Designing a minibinder for nucleoside 2-deoxyribosyltransferase

The starting design is an 87-residue helical minibinder that lies against nucleoside 2-deoxyribosyltransferase from Bacillota, mainly through its second, fourth and fifth helices. All structures and binding outcomes here are predictions, with no laboratory measurement behind them.

Target sequence: MKKRKIYIAAPLFNEGERAFNERIDAILRDCGHETFLPQREGGCVADLPDMIEGMPKRKYLFKLDCAHMDWCDTLLFLFDGRVPDEGACFELGYCYARGKDCIGYKTDARSFIDGYDNVMLHGAPERVLHSEEELRDFFMAEDC

Starting design: GEEADRRMDEIVEAVERGRNPFDAAREVARDPRLLERLLEVVRSGRLTEALKLLVDLIIVYYWGANPRASELLRRIMRAVEEYRRRQ

Folding the sequences together gives this model.
């Protein structure tokens, strides 16, 4: 099994989505992969100093996020949620352009207003997986 | 303590060899003694690219995790800024 470094790109609008994302993270780690899940334990952008290392904090955060995507070899894009997450959409584009393996995960049968029919979001992943069983099967090499 | 210092030094080496920096950040951020050692490492002028990424992760994702950690992170941030001014 090839160990992957997986950036999980997902919406974070509510506690249910955070729990969903943590479950997906746990599945990927159970499959033997390293993951980056950009959800914060205690971190709040509002509490950060306005300037860090001579730049506005949001620029600092952006540069850090890019460094993490560069660290990863795989991007897992989670479609599920009320609407596609703007940040996740950017991350998918970034990782696609950088030649990373881009995989989608969608279990929600509901249509997104723009994101579901958007060819950029459905065209960039090489594969879109639709269940935890498919997720495990895809990411599991030979043994668990 | 001496055990915490050894552990932090092991973490620095592991991250420099490719250990997941997000997992390392979580471990360090949850232990004030590891944060204290990290501050010493930064002040010593050993701020490699890998160590910088680790520091950035702790600052961004664990700012406000608890009051003691936040105070140490303010000191680490100042140490990084001082290091940067000397480069």
């Amino acid at each position: 099994m090839k160990k992957r470094k997986i950036y999980i790109a997902a919406p974070l609008f509510n506690e249910g989505e955070r729990a969903f994302n943590e479950r997906i993270d746990a599945i990927l780690r159970d499959c033997g992969h390293e993951t980056f899940l950009p959800q914060r334990e205690g971190g709040c952008v509002a509490d950060l100093p306005d300037m860090i290392e001579g730049m506005p904090k949001r620029k600092y955060l952006f540069k850090l996020d890019c460094a993490h995507m560069d660290w990863c070899d795989t991007l897992l894009f989670l479609f599920d949620g009320r609407v596609p997450d703007e940040g996740a959409c950017f991350e998918l584009g970034y990782c696609y352009a950088r030649g990373k393996d881009c995989i989608g995960y969608k279990t929600d049968a509901r249509s997104f207003i723009d994101g579901y029919d958007n060819v950029m979001l459905h065209g960039a992943p090489e594969r879109v997986l639709h269940s935890e069983e498919e997720l495990r099967d895809f990411f599991m090499a030979e043994d668990c | 303590g001496e055990e915490a210092d050894r552990r932090m030094d092991e973490i620095v080496e592991a991250v420099e060899r490719g250990r997941n920096p997000f997992d390392a950040a979580r471990e360090v951020a949850r232990d004030p003694r590891l944060l204290e050692r990290l501050l010493e490492v930064v002040r010593s002028g050993r701020l490699t690219e890998a160590l910088k990424l680790l520091v950035d992760l702790i600052i961004v994702y664990y700012w406000g995790a608890n009051p003691r950690a936040s105070e140490l992170l303010r000191r680490i941030m100042r140490a990084v800024e001082e290091y940067r001014r000397r480069q």

Binder helix 2 and the preceding loop cover the target's Glu34 to Leu37 and Trp71. Helix 4 sets Asp56, Leu57 and Val60 against a target helix bearing Tyr60, Leu61, Leu64 and His68. The binder's Trp63 and helix 5 meet the target's loop residues between Asp47 and Glu53. Each new design is made from, and compared with, the best so far, called the working design.

1. What do N20S, F22Q and I58L do? Result: the modelled interaction gets stronger, and all three mutations enter the working design. In the loop, Ser20 gives up asparagine's contact with the target's Trp71, keeps the hydrogen bond to the Thr35 backbone and adds a backbone hydrogen bond with Glu34. On helix 2, Gln22 still meets the target's Phe36 and Leu37, but also reaches Arg40 and bonds to the Leu37 backbone. Position 58 makes no lasting contact. The added hydrogen bonds may explain the gain, though no mutation is tested alone.

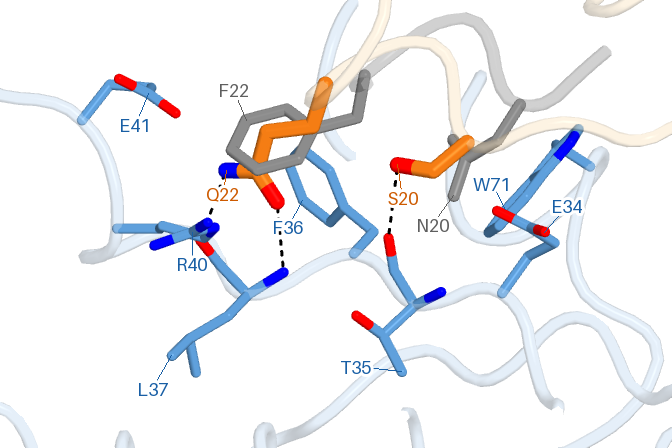
F22Q and N20S near the target's Glu34, Thr35, Leu37 and Arg40, with old side chains gray, new ones orange and target residues blue. In every panel, a dashed line is a polar contact in that particular model; some don't hold up in repeat predictions, and the text doesn't count them.

2. How does the design fare with G18A, Q22M and E81D? Result: it is far inferior by the score. Met22 only grazes the target and cannot make glutamine's side-chain hydrogen bond. On helix 5, the shorter Asp81 loses the bond to the target's Glu53 backbone. Ala18 makes no stable contact, and neighbouring Ser20 loses both hydrogen bonds, perhaps because the loop needs glycine's flexibility.

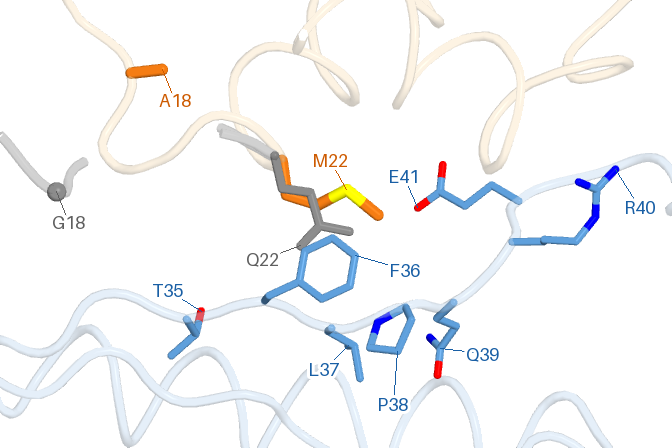
Q22M and G18A, with the target's Phe36, Leu37 and Gln39.

3. What follows from R19H and V60E? Result: the modelled interaction gets much weaker. Position 19 is peripheral with either residue. Val60 sits against the target's Tyr60, Leu61 and Leu64; glutamate loses the tyrosine and, despite a backbone hydrogen bond with Arg40, brings its charge close to Asp65. An acid probably suits this hydrophobic patch poorly.

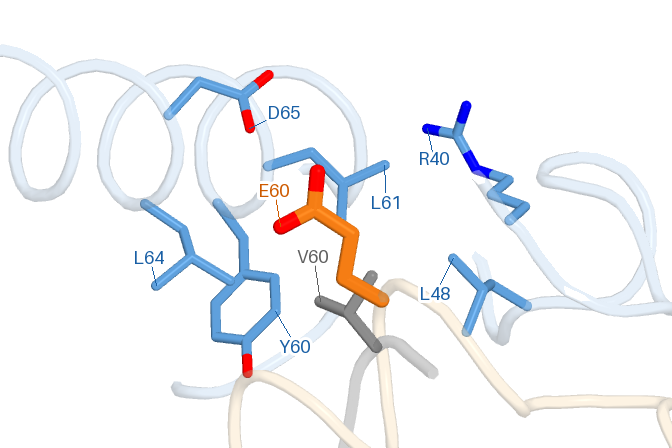
V60E among the target's Tyr60, Leu61, Leu64 and Asp65.

4. What about S20N with K52E? Result: the design scores far lower, and no reliable pose emerges. Asn20 was present in the starting design, so suspicion falls more on helix 4, where Glu52 replaces a lysine that formed a salt bridge with the target's Glu53. Two acids there would be expected to repel.

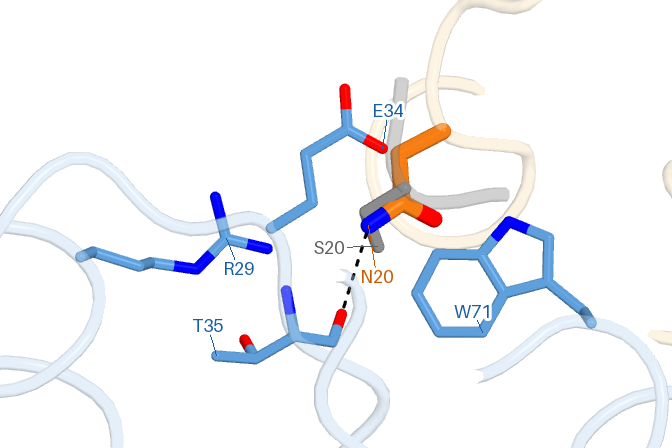
S20N beside the target's Glu34, Thr35 and Trp71.

5. Do P21N, D23M and Y62F change the prediction? Result: the modelled interaction is about the same, and the working design stays. Asn21 loses proline's contact with the target's Trp71. Met23 trades a salt bridge to the target's Arg29 for simple contact, while removing an acid near Glu34. Phe62 touches the target's Glu41 without tyrosine's hydrogen bond. New contacts, including a salt bridge from binder Arg30 to that glutamate, may offset the losses.

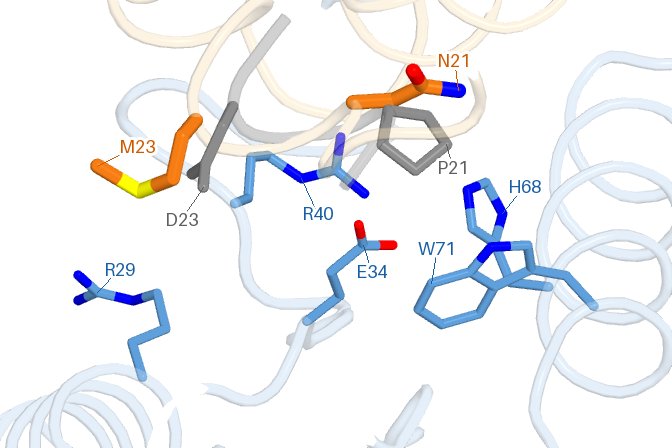
D23M and P21N, with the target's Arg29, Glu34 and Trp71.

6. Where do Q22F, V60I and A65N lead? Result: to a much weaker modelled interaction. Phe22 keeps only the target's Phe36, losing Leu37 and Arg40. Ile60 touches the same three residues as valine, and loop position 65 stays clear of the target. The loss at 22 is the visible change, but may not explain so large a drop.

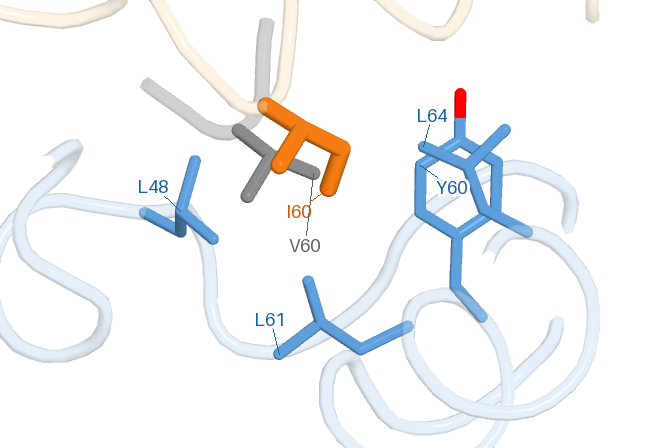
V60I against the target's Tyr60, Leu61 and Leu64.

7. What happens with D56Y, I59W and V60Y on helix 4? Result: the design is far inferior by the score. The pose shifts, probably to accommodate three large rings. Tyr56 loses aspartate's hydrogen bond to the target's Tyr60. Trp59 reaches the target's Cys44, Asp47 and Leu48, and the new tyrosine at 60 bonds to its Asp65, but binder Trp63 loses its hydrogen bond to Asp47. New contacts need not mean a better fit.

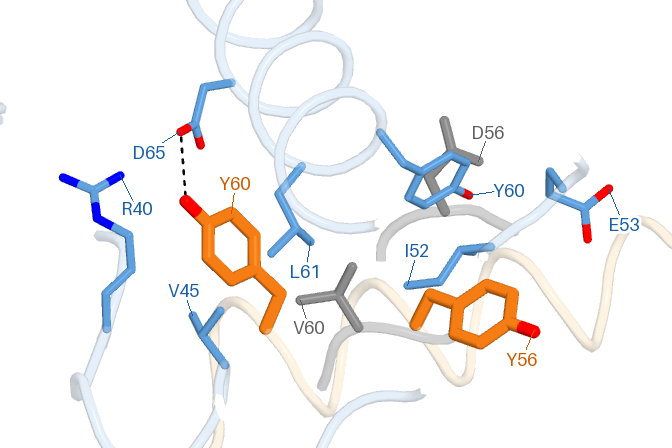
V60Y and D56Y, with the target's Arg40, Tyr60, Leu61 and Asp65.

8. How do S20E, E81Q and R84D compare? Result: the modelled interaction weakens sharply. Glu20 bonds to the target's His68 in place of serine's links to Glu34 and Thr35. On helix 5, Gln81 loses the hydrogen bond to the target's Glu53 backbone, and Asp84 turns a salt bridge with that residue into a likely repulsion.

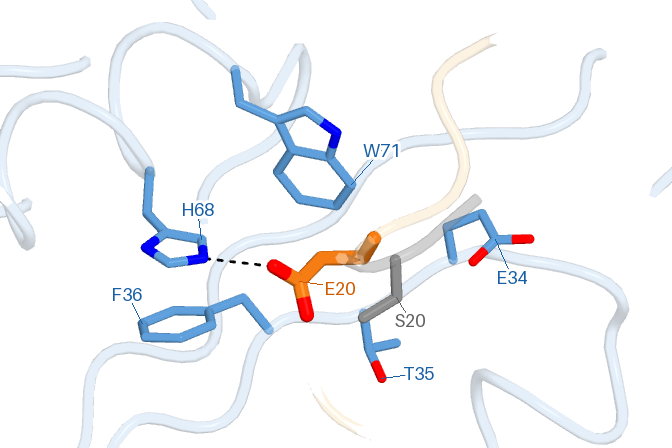
S20E near the target's Thr35, Phe36, His68 and Trp71.

9. What is the effect of G18D, P21I and R84K? Result: the score falls a long way, and the binder cannot be placed with confidence. Lys84 keeps the charge that paired with the target's Glu53. Replacing both Gly18 and Pro21 near the target's Trp71 could reshape the loop into helix 2, but there are no dependable contacts to check this against.

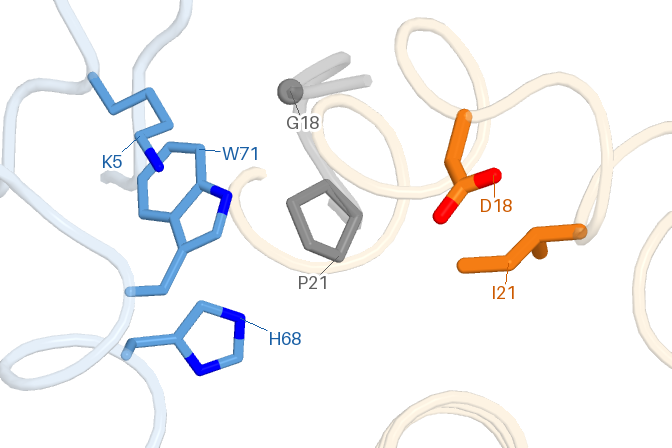
G18D and P21I laid onto the earlier pose, near the target's Lys5, His68 and Trp71.

10. And P21M together with D56Y? Result: this design is far inferior by the score, with its placement uncertain. The mutations remove proline from beside the target's Trp71 and aspartate from beside its Tyr60. Since proline was replaced without net cost in design 5, the bulky Tyr56 is the likelier cause, though methionine may contribute.

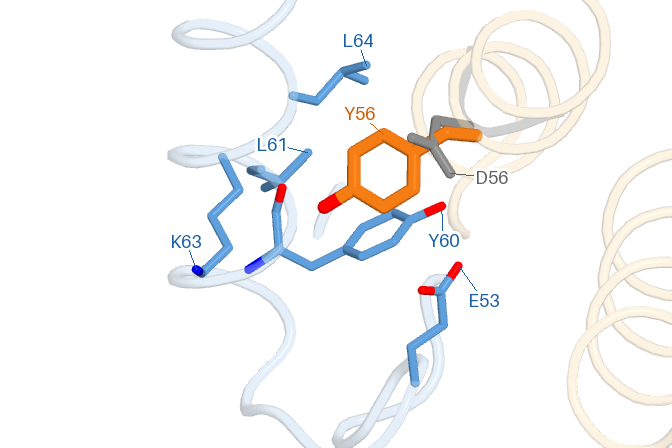
D56Y laid onto the earlier pose, beside the target's Glu53, Tyr60 and Leu64.

11. What comes of R19L and D56E? Result: the modelled interaction gets much weaker. Leu19, like arginine, only brushes the target. Glu56 keeps the negative charge but loses the hydrogen bond to the target's Tyr60 and the contact with Leu64, while binder Lys52 loses its salt bridge. Side-chain length seems to matter at 56.

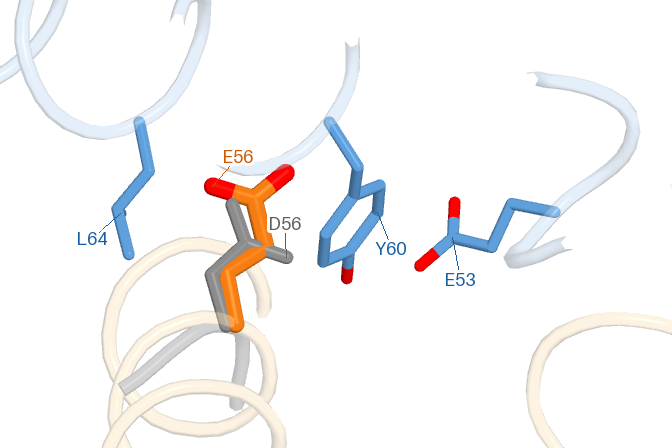
D56E with the target's Glu53, Tyr60 and Leu64.

12. How does S20P combine with D56Y? Result: the design scores far worse and has no trustworthy pose. Proline lacks both the hydroxyl and the backbone NH that Ser20 can offer the target strand at Glu34 and Thr35. Tyr56 again displaces the aspartate that bonds to the target's Tyr60. Either could be responsible.

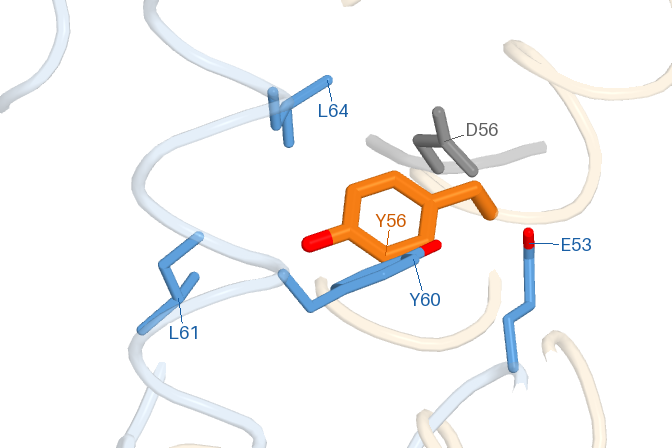
D56Y laid onto the earlier pose, near the target's Tyr60, Leu61 and Leu64.

13. What do L57V and A65S bring? Result: the design is superior by the score and becomes the working design. On helix 4, Leu57 rested against the target's Leu64 and His68, which the smaller valine only skims. Ser65, like alanine, makes no lasting contact. These contacts do not explain the gain, although a smaller residue might let the binder settle differently. In this model, binder Gln22 and Asp23 form a hydrogen bond and a salt bridge, respectively, with the target's Arg40.

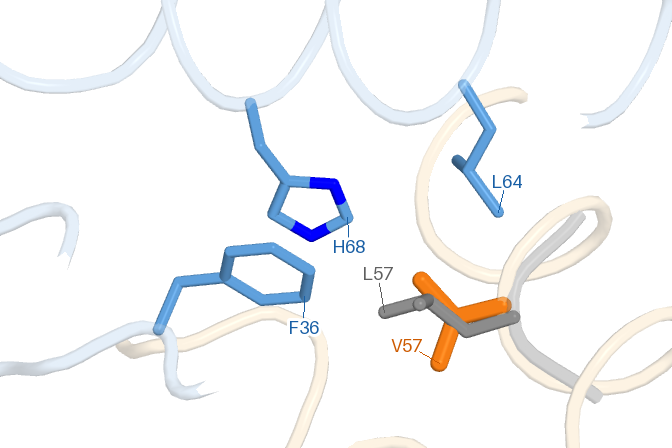
L57V facing the target's Phe36, Leu64 and His68.

14. What happens with S20R, V57G and I59L? Result: the modelled interaction is much weaker, and the pose is unreliable. Arginine is far larger than the serine lying along the target's Glu34 and Thr35. Positions 57 and 59 touched the target only lightly, but glycine could destabilize helix 4. The causes cannot be separated.

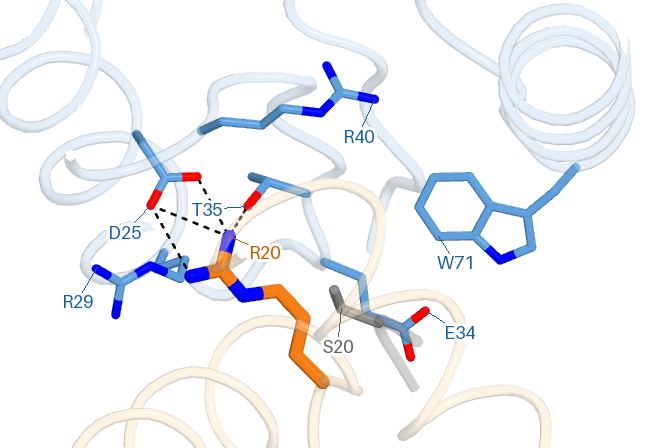
S20R near the target's Arg29, Glu34, Thr35 and Trp71.

15. How do Q22R and D23G perform on helix 2? Result: the score is far lower. Arg22 keeps the bond to the target's Leu37 backbone and gains salt bridges with its Glu22 and Asp25, but leaves Arg40 and Glu41. Gly23 loses the salt bridges to the target's Arg29 and Arg40. Since Met23 was tolerated, glycine's poor helix propensity may matter as well as the lost charge.

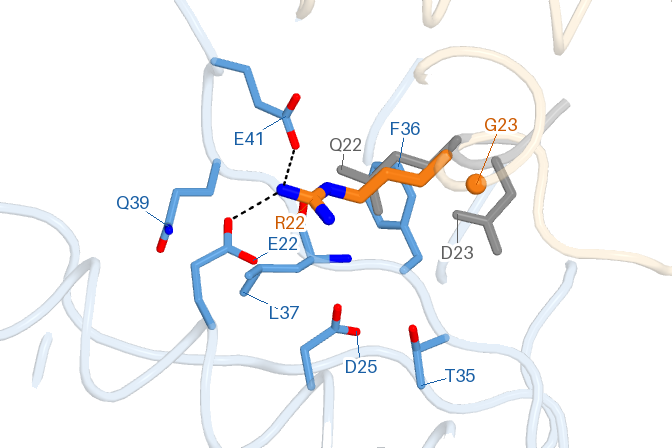
Q22R and D23G, with the target's Glu22, Asp25, Phe36 and Leu37.

16. What about V57L, V60I and R84H? Result: the modelled interaction gets weaker. The restored Leu57 touches the target's Phe36 and His68, and Ile60 keeps valine's hydrophobic partners. His84, however, loses the salt bridge to the target's Glu53, and binder Gln22 and Asp23 both lose links to Arg40. Extra bulk on helix 4 may disturb the fit.

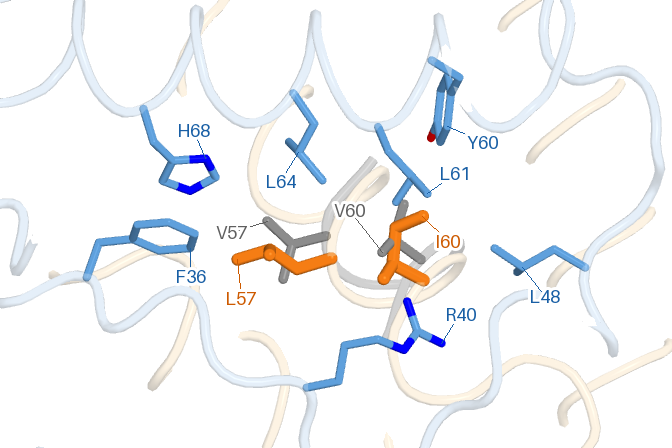
V60I and V57L, with the target's Phe36, Tyr60, Leu64 and His68.

17. Where does Q22F with W63E leave the design? Result: far inferior by the score. Phe22 keeps glutamine's neighbours but neither hydrogen bond. In the loop after helix 4, Glu63 still touches the target's Leu48 and Pro49 but loses tryptophan's contact and hydrogen bond with Asp47. A second acid beside that aspartate is probably a poor substitute for a broad ring.

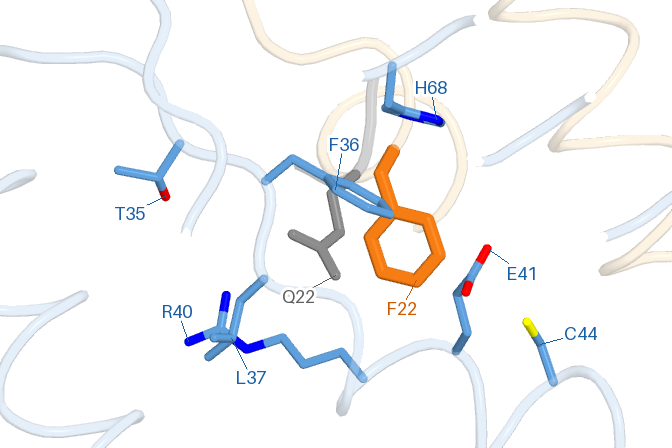
Q22F near the target's Phe36, Arg40 and Glu41.

18. And Q22F with M77R? Result: the modelled interaction is weaker. Phe22 again forfeits both hydrogen bonds. On helix 5, Arg77 keeps the target's Pro49 and bonds to the Met51 backbone, but loses methionine's hydrophobic contact with Ile52. The drop is smaller than in design 17, suggesting that W63E costs more than M77R.

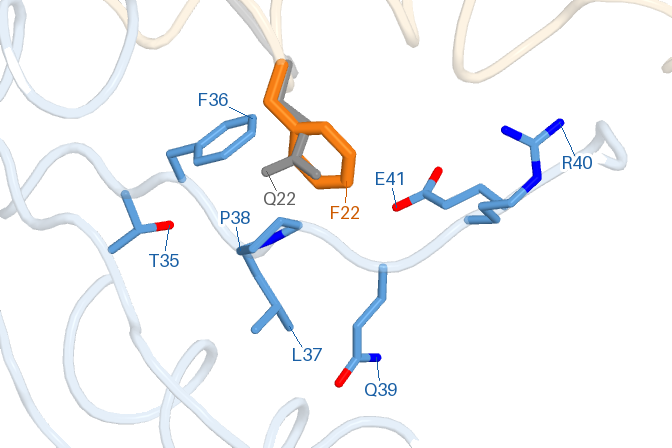
Q22F with the target's Phe36, Leu37 and Glu41.

19. What do Q22M and Y62K do? Result: the score is essentially unchanged, so the working design stays. Met22 loses both hydrogen bonds and touches only the target's Glu41. At the end of helix 4, Lys62 replaces tyrosine's hydrogen bond to that glutamate with a salt bridge, which may compensate. Glutamine at 22 is therefore not indispensable.

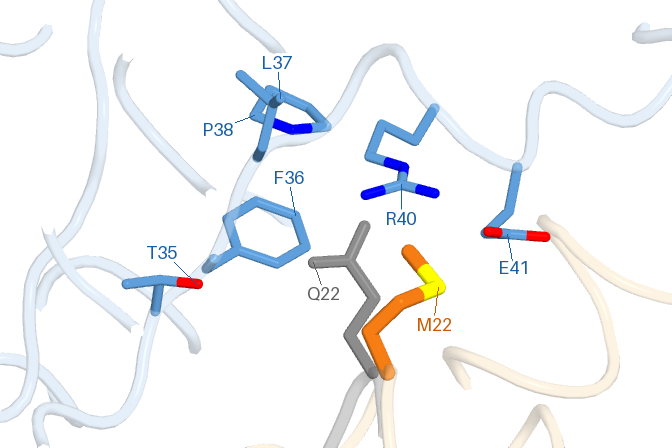
Q22M near the target's Leu37, Arg40 and Glu41.

The best design overall is design 13, carrying N20S, F22Q, L57V, I58L and A65S. It is far superior to the start by the score, and its interface is predicted with confidence.

Final design: GEEADRRMDEIVEAVERGRSPQDAAREVARDPRLLERLLEVVRSGRLTEALKLLVDVLIVYYWGSNPRASELLRRIMRAVEEYRRRQ

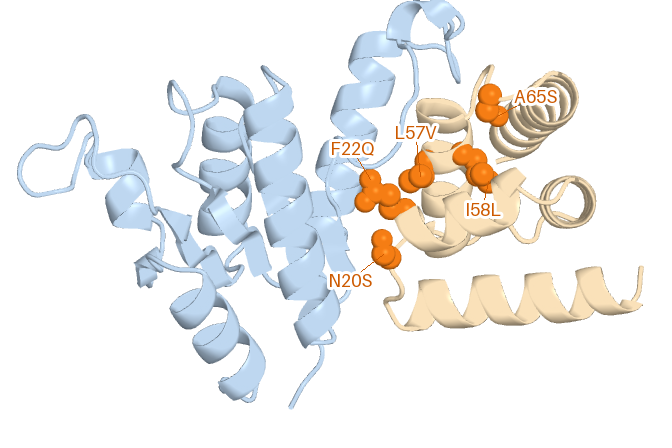
The whole final complex, with the target pale blue, the binder pale orange and side chains that differ from the start as orange spheres.

What does this target want? Because the mutations came in groups, the lessons are inferences. The predictions favor compact residues on binder helix 4: Val60 on the target's Tyr60, Leu61 and Leu64, Asp56 hydrogen-bonded to that tyrosine, and valine at 57. They favor a small polar Ser20 along the target's Glu34 and Thr35, and Gln22 bonding to Leu37 and Arg40, although methionine can serve alongside Lys62. Binder Trp63 and Met77 supply hydrophobic cover for the target loop around Pro49, while positively charged Lys52 and Arg84 pair with its Glu53. Binder positions 21, 23 and 62 tolerate some change.

The predictions argue against acids at binder positions 52, 60, 63 and 84, longer side chains at 56, large rings crowded onto helix 4, glycine within helices, and replacing Gly18.